User: The target is an SIS domain-containing protein from Mumia sp. ZJ1417.

Target sequence: MRNAADHSLDVLATEAAAIATATRVHVYAVSGSGVMARELELRLSRIGVACWTYADVHDGLVAAAQLSAPDVAIAISYSGETDETLDMLAIARDHGAGTVAITAGPRSRLAKLADHVLVTVAEETTFQDGPLASRHSELAVVEMLYLAVGQRAVRPRRPERRTRTTRTHPR

Starting minibinder: DSDELRRKFERLYREAKRLLKKSNNPFTPDLRKLLKMIRELYDKADGDDSTPIETFVLMLEAMIRILEDFEEDQ

Predicted starting complex, target first:
Amino acid sequence: MRNAADHSLDVLATEAAAIATATRVHVYAVSGSGVMARELELRLSRIGVACWTYADVHDGLVAAAQLSAPDVAIAISYSGETDETLDMLAIARDHGAGTVAITAGPRSRLAKLADHVLVTVAEETTFQDGPLASRHSELAVVEMLYLAVGQRAVRPRRPERRTRTTRTHPR
Amino acid sequence: DSDELRRKFERLYREAKRLLKKSNNPFTPDLRKLLKMIRELYDKADGDDSTPIETFVLMLEAMIRILEDFEEDQ
Repeated sequence: MRNAADHSLDVLATEAAAIATATRVHVYAVSGSGVMARELELRLSRIGVACWTYADVHDGLVAAAQLSAPDVAIAISYSGETDETLDMLAIARDHGAGTVAITAGPRSRLAKLADHVLVTVAEETTFQDGPLASRHSELAVVEMLYLAVGQRAVRPRRPERRTRTTRTHPR
Repeated sequence: DSDELRRKFERLYREAKRLLKKSNNPFTPDLRKLLKMIRELYDKADGDDSTPIETFVLMLEAMIRILEDFEEDQ
């Protein structure tokens, strides 16, 4: 088993492929993490991904129970220790969705729960990141995921798609 | 370690720039802006430890993977 957690950003392309072909994508996040979940959802929606965010655990648990393969559930939690977010992702996983965590806690419960982890830089801990670096690290990960998905979502049909019979042969 | 990571960052940065110059990826403008953001964050890092450098190296590796995947499909 290759350790995807050691190379979380290296698995970005793999997760982007899963998201680009997913029937549904859910993003679970509460409180302050909800802002980044909304940013991700808006970007994915722009490129045609069916994506919903859930910030209320009651609604999120019900929604998570509807997932199946090849759906994808993404959880965003700075610490990776947010019970509501863990609960929603666990239900999604139990129903067969692929799971992704976005967190600054690579050893957190969230990171251990998810199939794949995209690690952000720890926020405001000392001199490690500087104030600007920690905010931009989170946004950079969201942007990279969005762009990785976007290029995969458009590429299958770009070459010589002038043949109108391939996908629109209603005849 | 830190010096090795900085050398790796510079090598990957040059590779990402090279791939972006020849890419027909429709998101190339957004990828160029992202690459500049990563560079600026790297340059502004305090040098307090190697953690930010590792993260920026990983970001460049992922970016190169994204560009190479697109190129393979052409």

Advisor: All structures and effects on binding discussed here are computed, not measured.

User: What does D69Y do to the binder?

Advisor: It is predicted to improve binding and becomes the baseline. In the third helix, D69 forms a salt bridge with target R152, whereas the tyrosine lies against target Q151 and R155. A broad ring against these long side chains seems worth more than the charge pair.

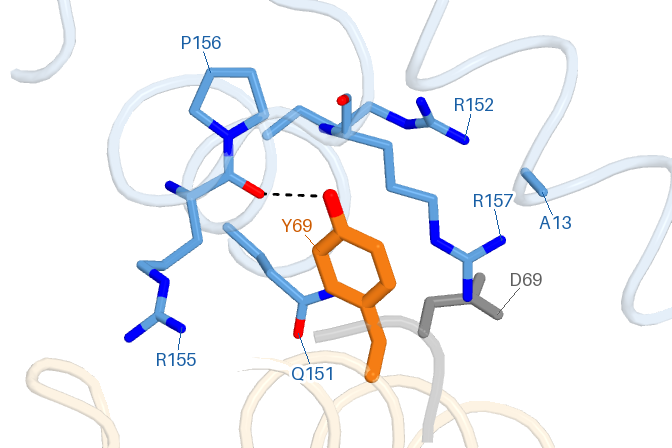
D69Y near Q151, R152 and R155, with the old side chain gray, the new one orange and target residues blue. Here and below, any dashes link polar atoms that lie close in one sampled model; only those that persist from model to model count as bonds in the text.

User: How about A45V, D49S and Y69R?

Advisor: The calculation favors this variant, so it is carried forward. Loop position 45 still only grazes target T126 and F127, position 49 has no lasting contact, and R69 touches the target less than tyrosine does. Binder K44 gains a backbone hydrogen bond with target Q128, but no single substitution can be credited.

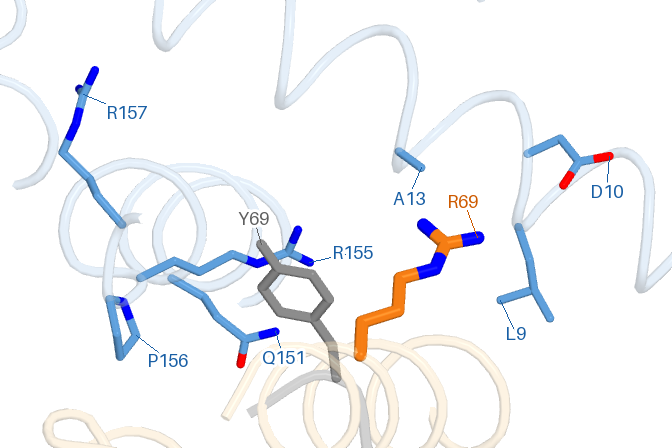
Y69R with target Q151 and R155.

User: Next are D46N, F56L and L58I.

Advisor: Predicted binding is improved, and all three join the baseline. Loop residue N46 keeps aspartate's backbone bond to target T126 and adds hydrogen bonds to the backbone of T125 and F127, plausibly because an amide can donate them. L56 gives up phenylalanine's contacts with target V121 and F127, while I58 stays against target A5.

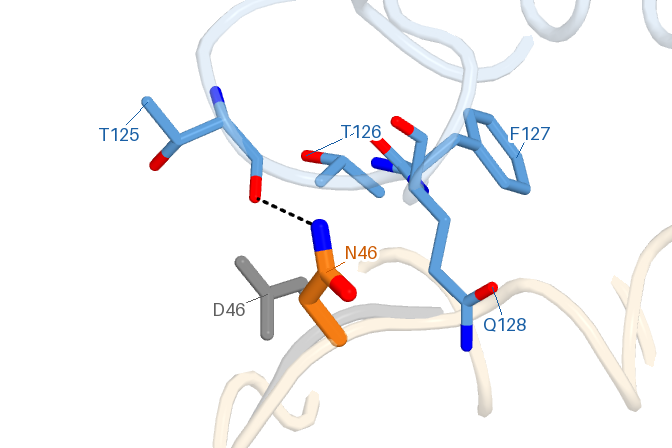
D46N beside target residues T125 to Q128.

User: And M37L with T55Q?

Advisor: The pair is predicted to be beneficial and is kept. In the second helix, L37 retains methionine's contacts with target L139 and A140 and adds H136, so branched leucine may fit this largely nonpolar patch better. Position 55 meets target V121 either way.

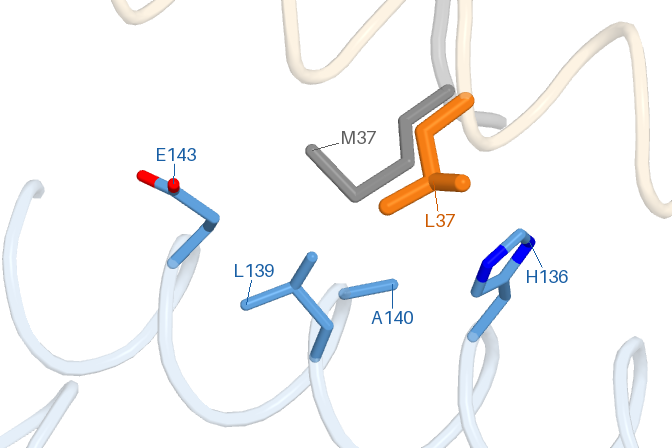
M37L among target H136, L139 and A140.

User: What happens with R69E?

Advisor: It is predicted to impair binding, so R69 stays. The arginine now rests against target Q151, close to the like-charged R152. Glutamate removes that repulsion but only brushes Q151 and R155. As with the original aspartate, a negative charge seems not to be what this position needs.

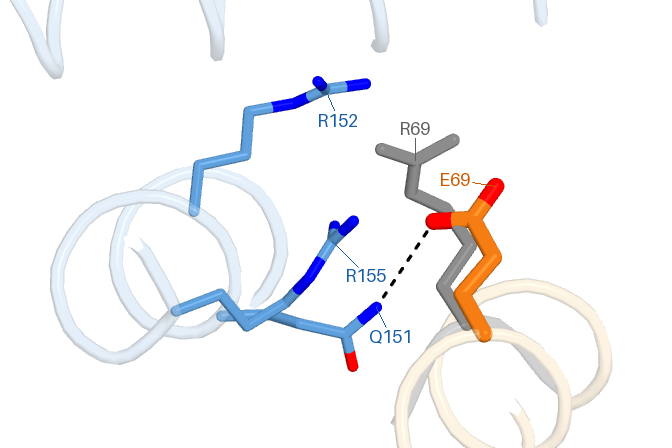
R69E near target Q151, R152 and R155.

User: What about L37F and D73M?

Advisor: The calculation disfavors them, and the baseline stands. F37 keeps target L139 but loses H136 and A140, perhaps because the ring fits poorly. Near the binder's end, M73 trades a hydrogen bond to target Q151 and contact with P156 for contact with V154. Either change could be responsible.

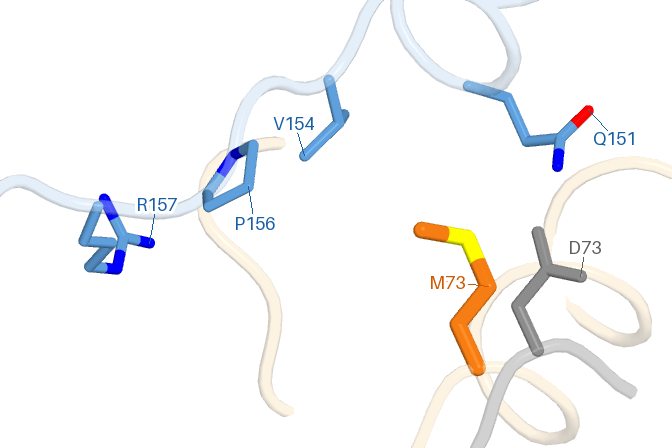
D73M with target Q151, V154 and P156.

User: How do D30N, L41W and F70M fare?

Advisor: Predicted binding is sharply reduced, and the variant is dropped. No reliable complex emerges, so the new contacts are unknown. In the baseline, D30 bonds with target R46 and Y146, F70 touches target Q151, and L41 nestles among target F127, A133, H136 and S137. Tryptophan may overfill that pocket, though this is not isolated.

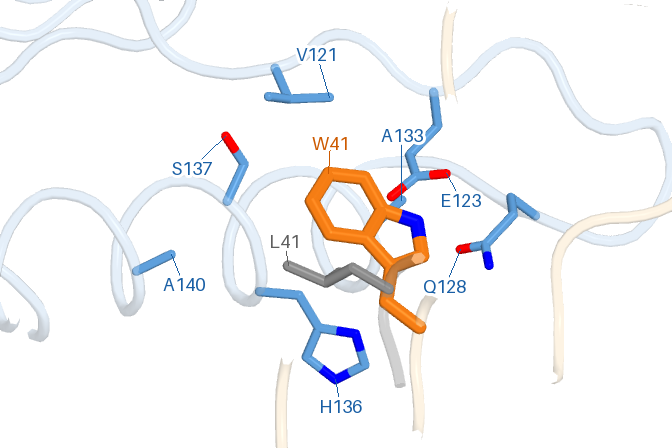
L41W with target A133, H136 and S137.

User: What of N46E, E61T and D73E?

Advisor: Together they are predicted to be neutral, and the baseline remains. E46 loses the hydrogen bond to target T125 but keeps the backbone bond with T126. T61 gains contact with target L9, and E73 adds a salt bridge with target R155. Gains and losses may cancel.

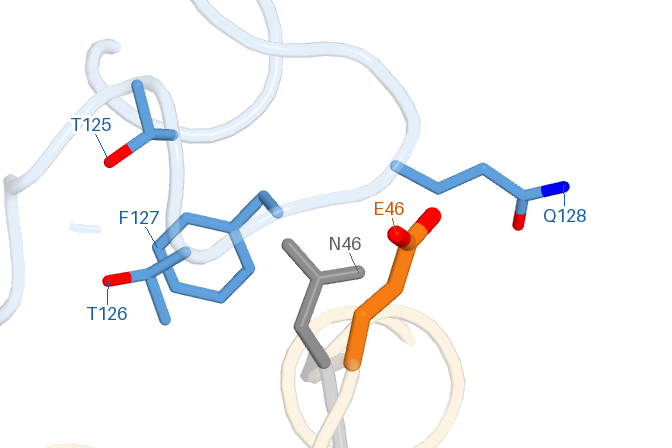
N46E alongside target T125, T126 and Q128.

User: And D43E with I66F?

Advisor: This pair is predicted to be harmful and is not kept. Position 43 goes from grazing target Q128 to no stable contact. In the third helix, F66 keeps target L147 but exchanges A148 for Q151. Binder L34 also loses target L147, and binder K44 its salt bridge to target D129, so the larger ring may shift the fit.

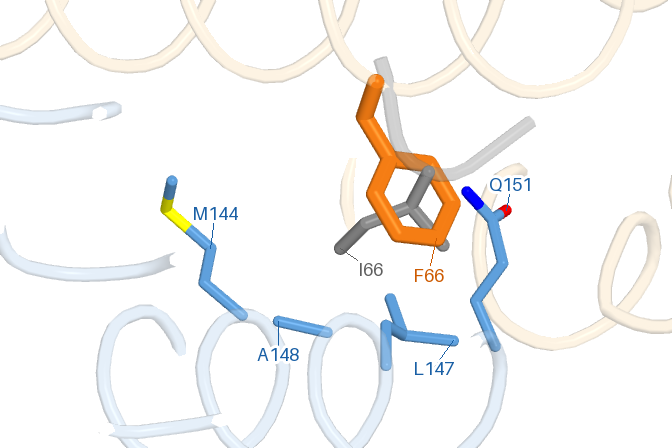
I66F near target L147, A148 and Q151.

User: What do Q55I and E72D do?

Advisor: Predicted binding is reduced, so neither is adopted. I55 touches target V121 just as glutamine does, and position 72 stays off the interface. Binder R69 and D73 lose their contacts with target Q151, but the local contacts do not explain why.

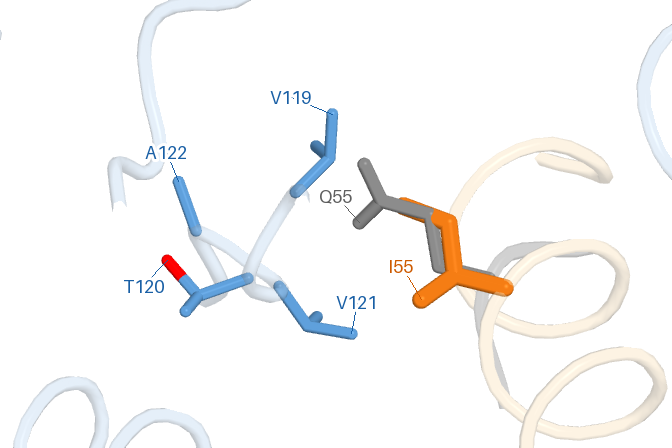
Q55I beside target V121.

User: Next come I58Y and F70M.

Advisor: They are predicted to be helpful and form the new baseline. Where I58 touches only target A5, tyrosine spans S8, L9 and M144, plausibly bridging two target helices. M70 keeps phenylalanine's contact with target Q151, and binder R65 gains a salt bridge to target D10. F70M is therefore unlikely to explain the earlier lost complex by itself.

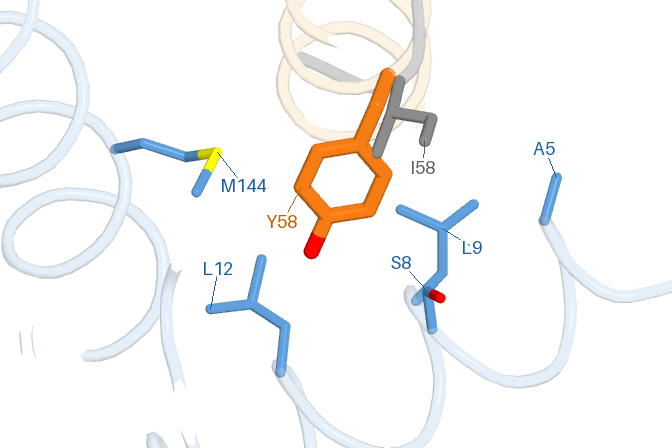
I58Y with target A5, S8, L9 and M144.

User: What about A62V alone?

Advisor: It is disfavored by the calculation, so alanine stays. A62, in the third helix, touches target M144. Valine adds L9 and L12, yet binder R65 loses its salt bridge. The extra bulk may push the helices apart despite the added contacts.

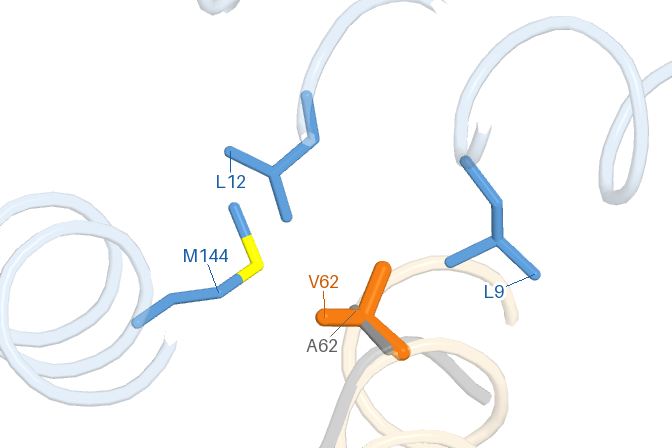
A62V among target L9, L12 and M144.

User: And R65E?

Advisor: It is predicted to be harmless but no better, so R65 remains. Glutamate loses the salt bridge to target D10 and most contact with L9, while binder Y58 gains a hydrogen bond to the backbone of target S8. The bridge appears dispensable, so its loss alone probably does not explain A62V.

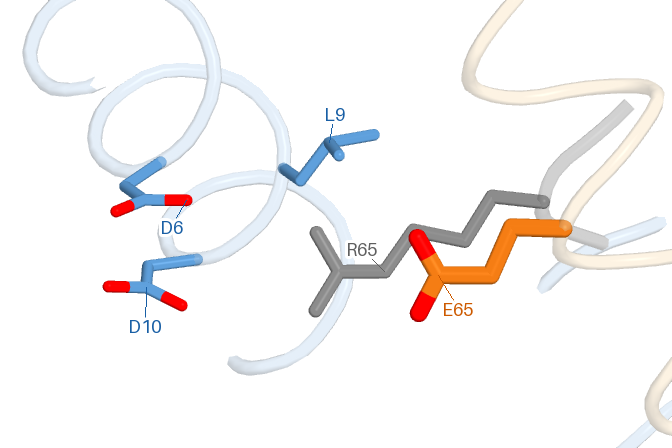
R65E near target D6, L9 and D10.

User: How about K44E, N46Q and M70G?

Advisor: These are predicted to be strongly deleterious and are discarded. At the end of the second helix, K44 touches target F127, bonds to the Q128 backbone and pairs with D129. Glutamate loses these and sets like charges together. Q46 loses the bond to target T125, and G70 hardly reaches target Q151. All three could contribute.

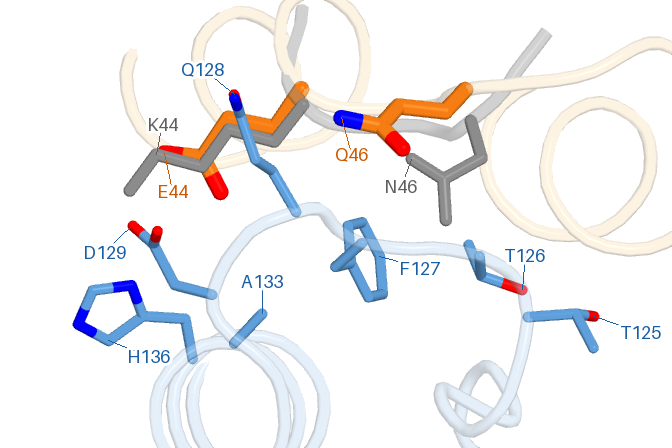
K44E and N46Q along target residues T125 to D129.

User: What happens with K44S, Y58I and M59Q?

Advisor: Predicted binding is essentially unchanged, and the baseline is retained. S44 loses the salt bridge but keeps the backbone bond with target Q128. I58 retreats to target A4 and A5, and Q59 loosens methionine's contact with target M144. The contacts do not explain this tolerance, but lysine at 44 appears replaceable.

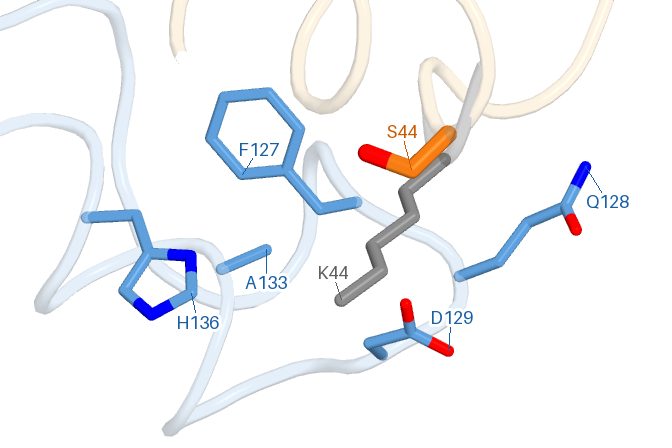
K44S near target F127, Q128 and D129.

User: And L31Q, Q55N and R69T?

Advisor: The calculation disfavors this set, so it is left behind. Q31 and T69 still touch target L147 and Q151, respectively, and N55 adds hydrogen bonds to the backbone of target T120 and V121. Placing polar glutamine against nonpolar L147 may cost more than those bonds return.

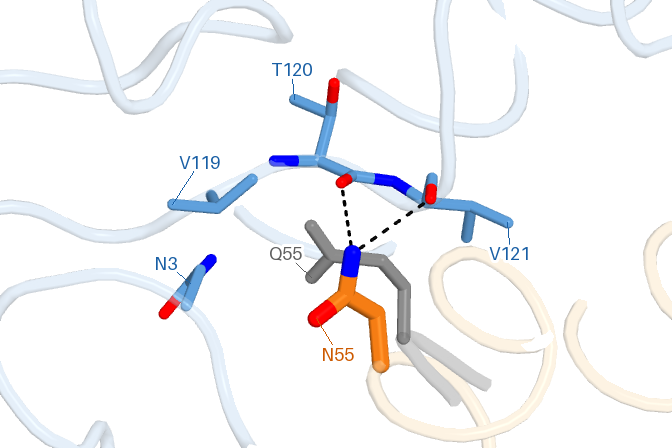
Q55N with target T120 and V121.

User: Which design comes out best?

Advisor: The baseline reached with I58Y and F70M, whose confidently modelled interface is predicted to bind far better than the start. It carries M37L, A45V, D46N, D49S, T55Q, F56L, L58Y, D69R and F70M.

Final sequence: DSDELRRKFERLYREAKRLLKKSNNPFTPDLRKLLKLIRELYDKVNGDSSTPIEQLVYMLEAMIRILERMEEDQ

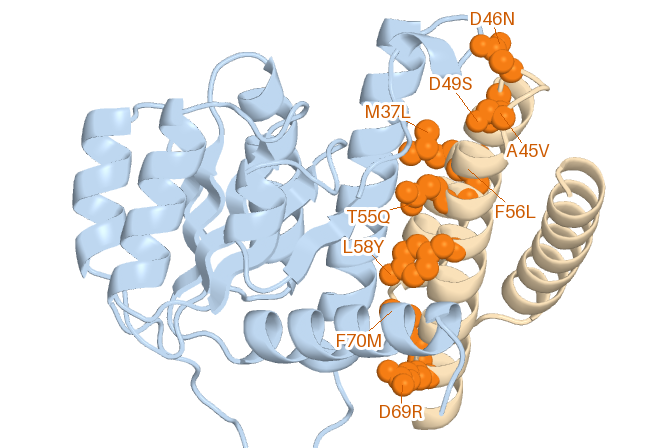
The final complex, with the target pale blue, the binder pale orange and side chains that differ from the start as orange spheres.

User: What does this target want from a binder?

Advisor: The predictions favor a nonpolar face, with binder F27, L31, L34, L37, L41, M59 and I66 covering the target helix from H136 to G150. Leucine appears to suit 37 and 41, and a small residue suits 62. Binder 44 and 46 hold target loop T125 to Q128 largely through backbone hydrogen bonds, with asparagine adding one at 46. Tyrosine at 58 and methionine at 70 are favored as a pair, and arginine beats glutamate at 69. The salt bridges from 44 and 65 seem optional.

The clearest things to avoid are valine at 62 and glutamate at 69. Aromatic rings at 37, 41 or 66, glutamine at 31, glutamate at 44 and glycine at 70 are also suspect, though each appears only alongside other substitutions.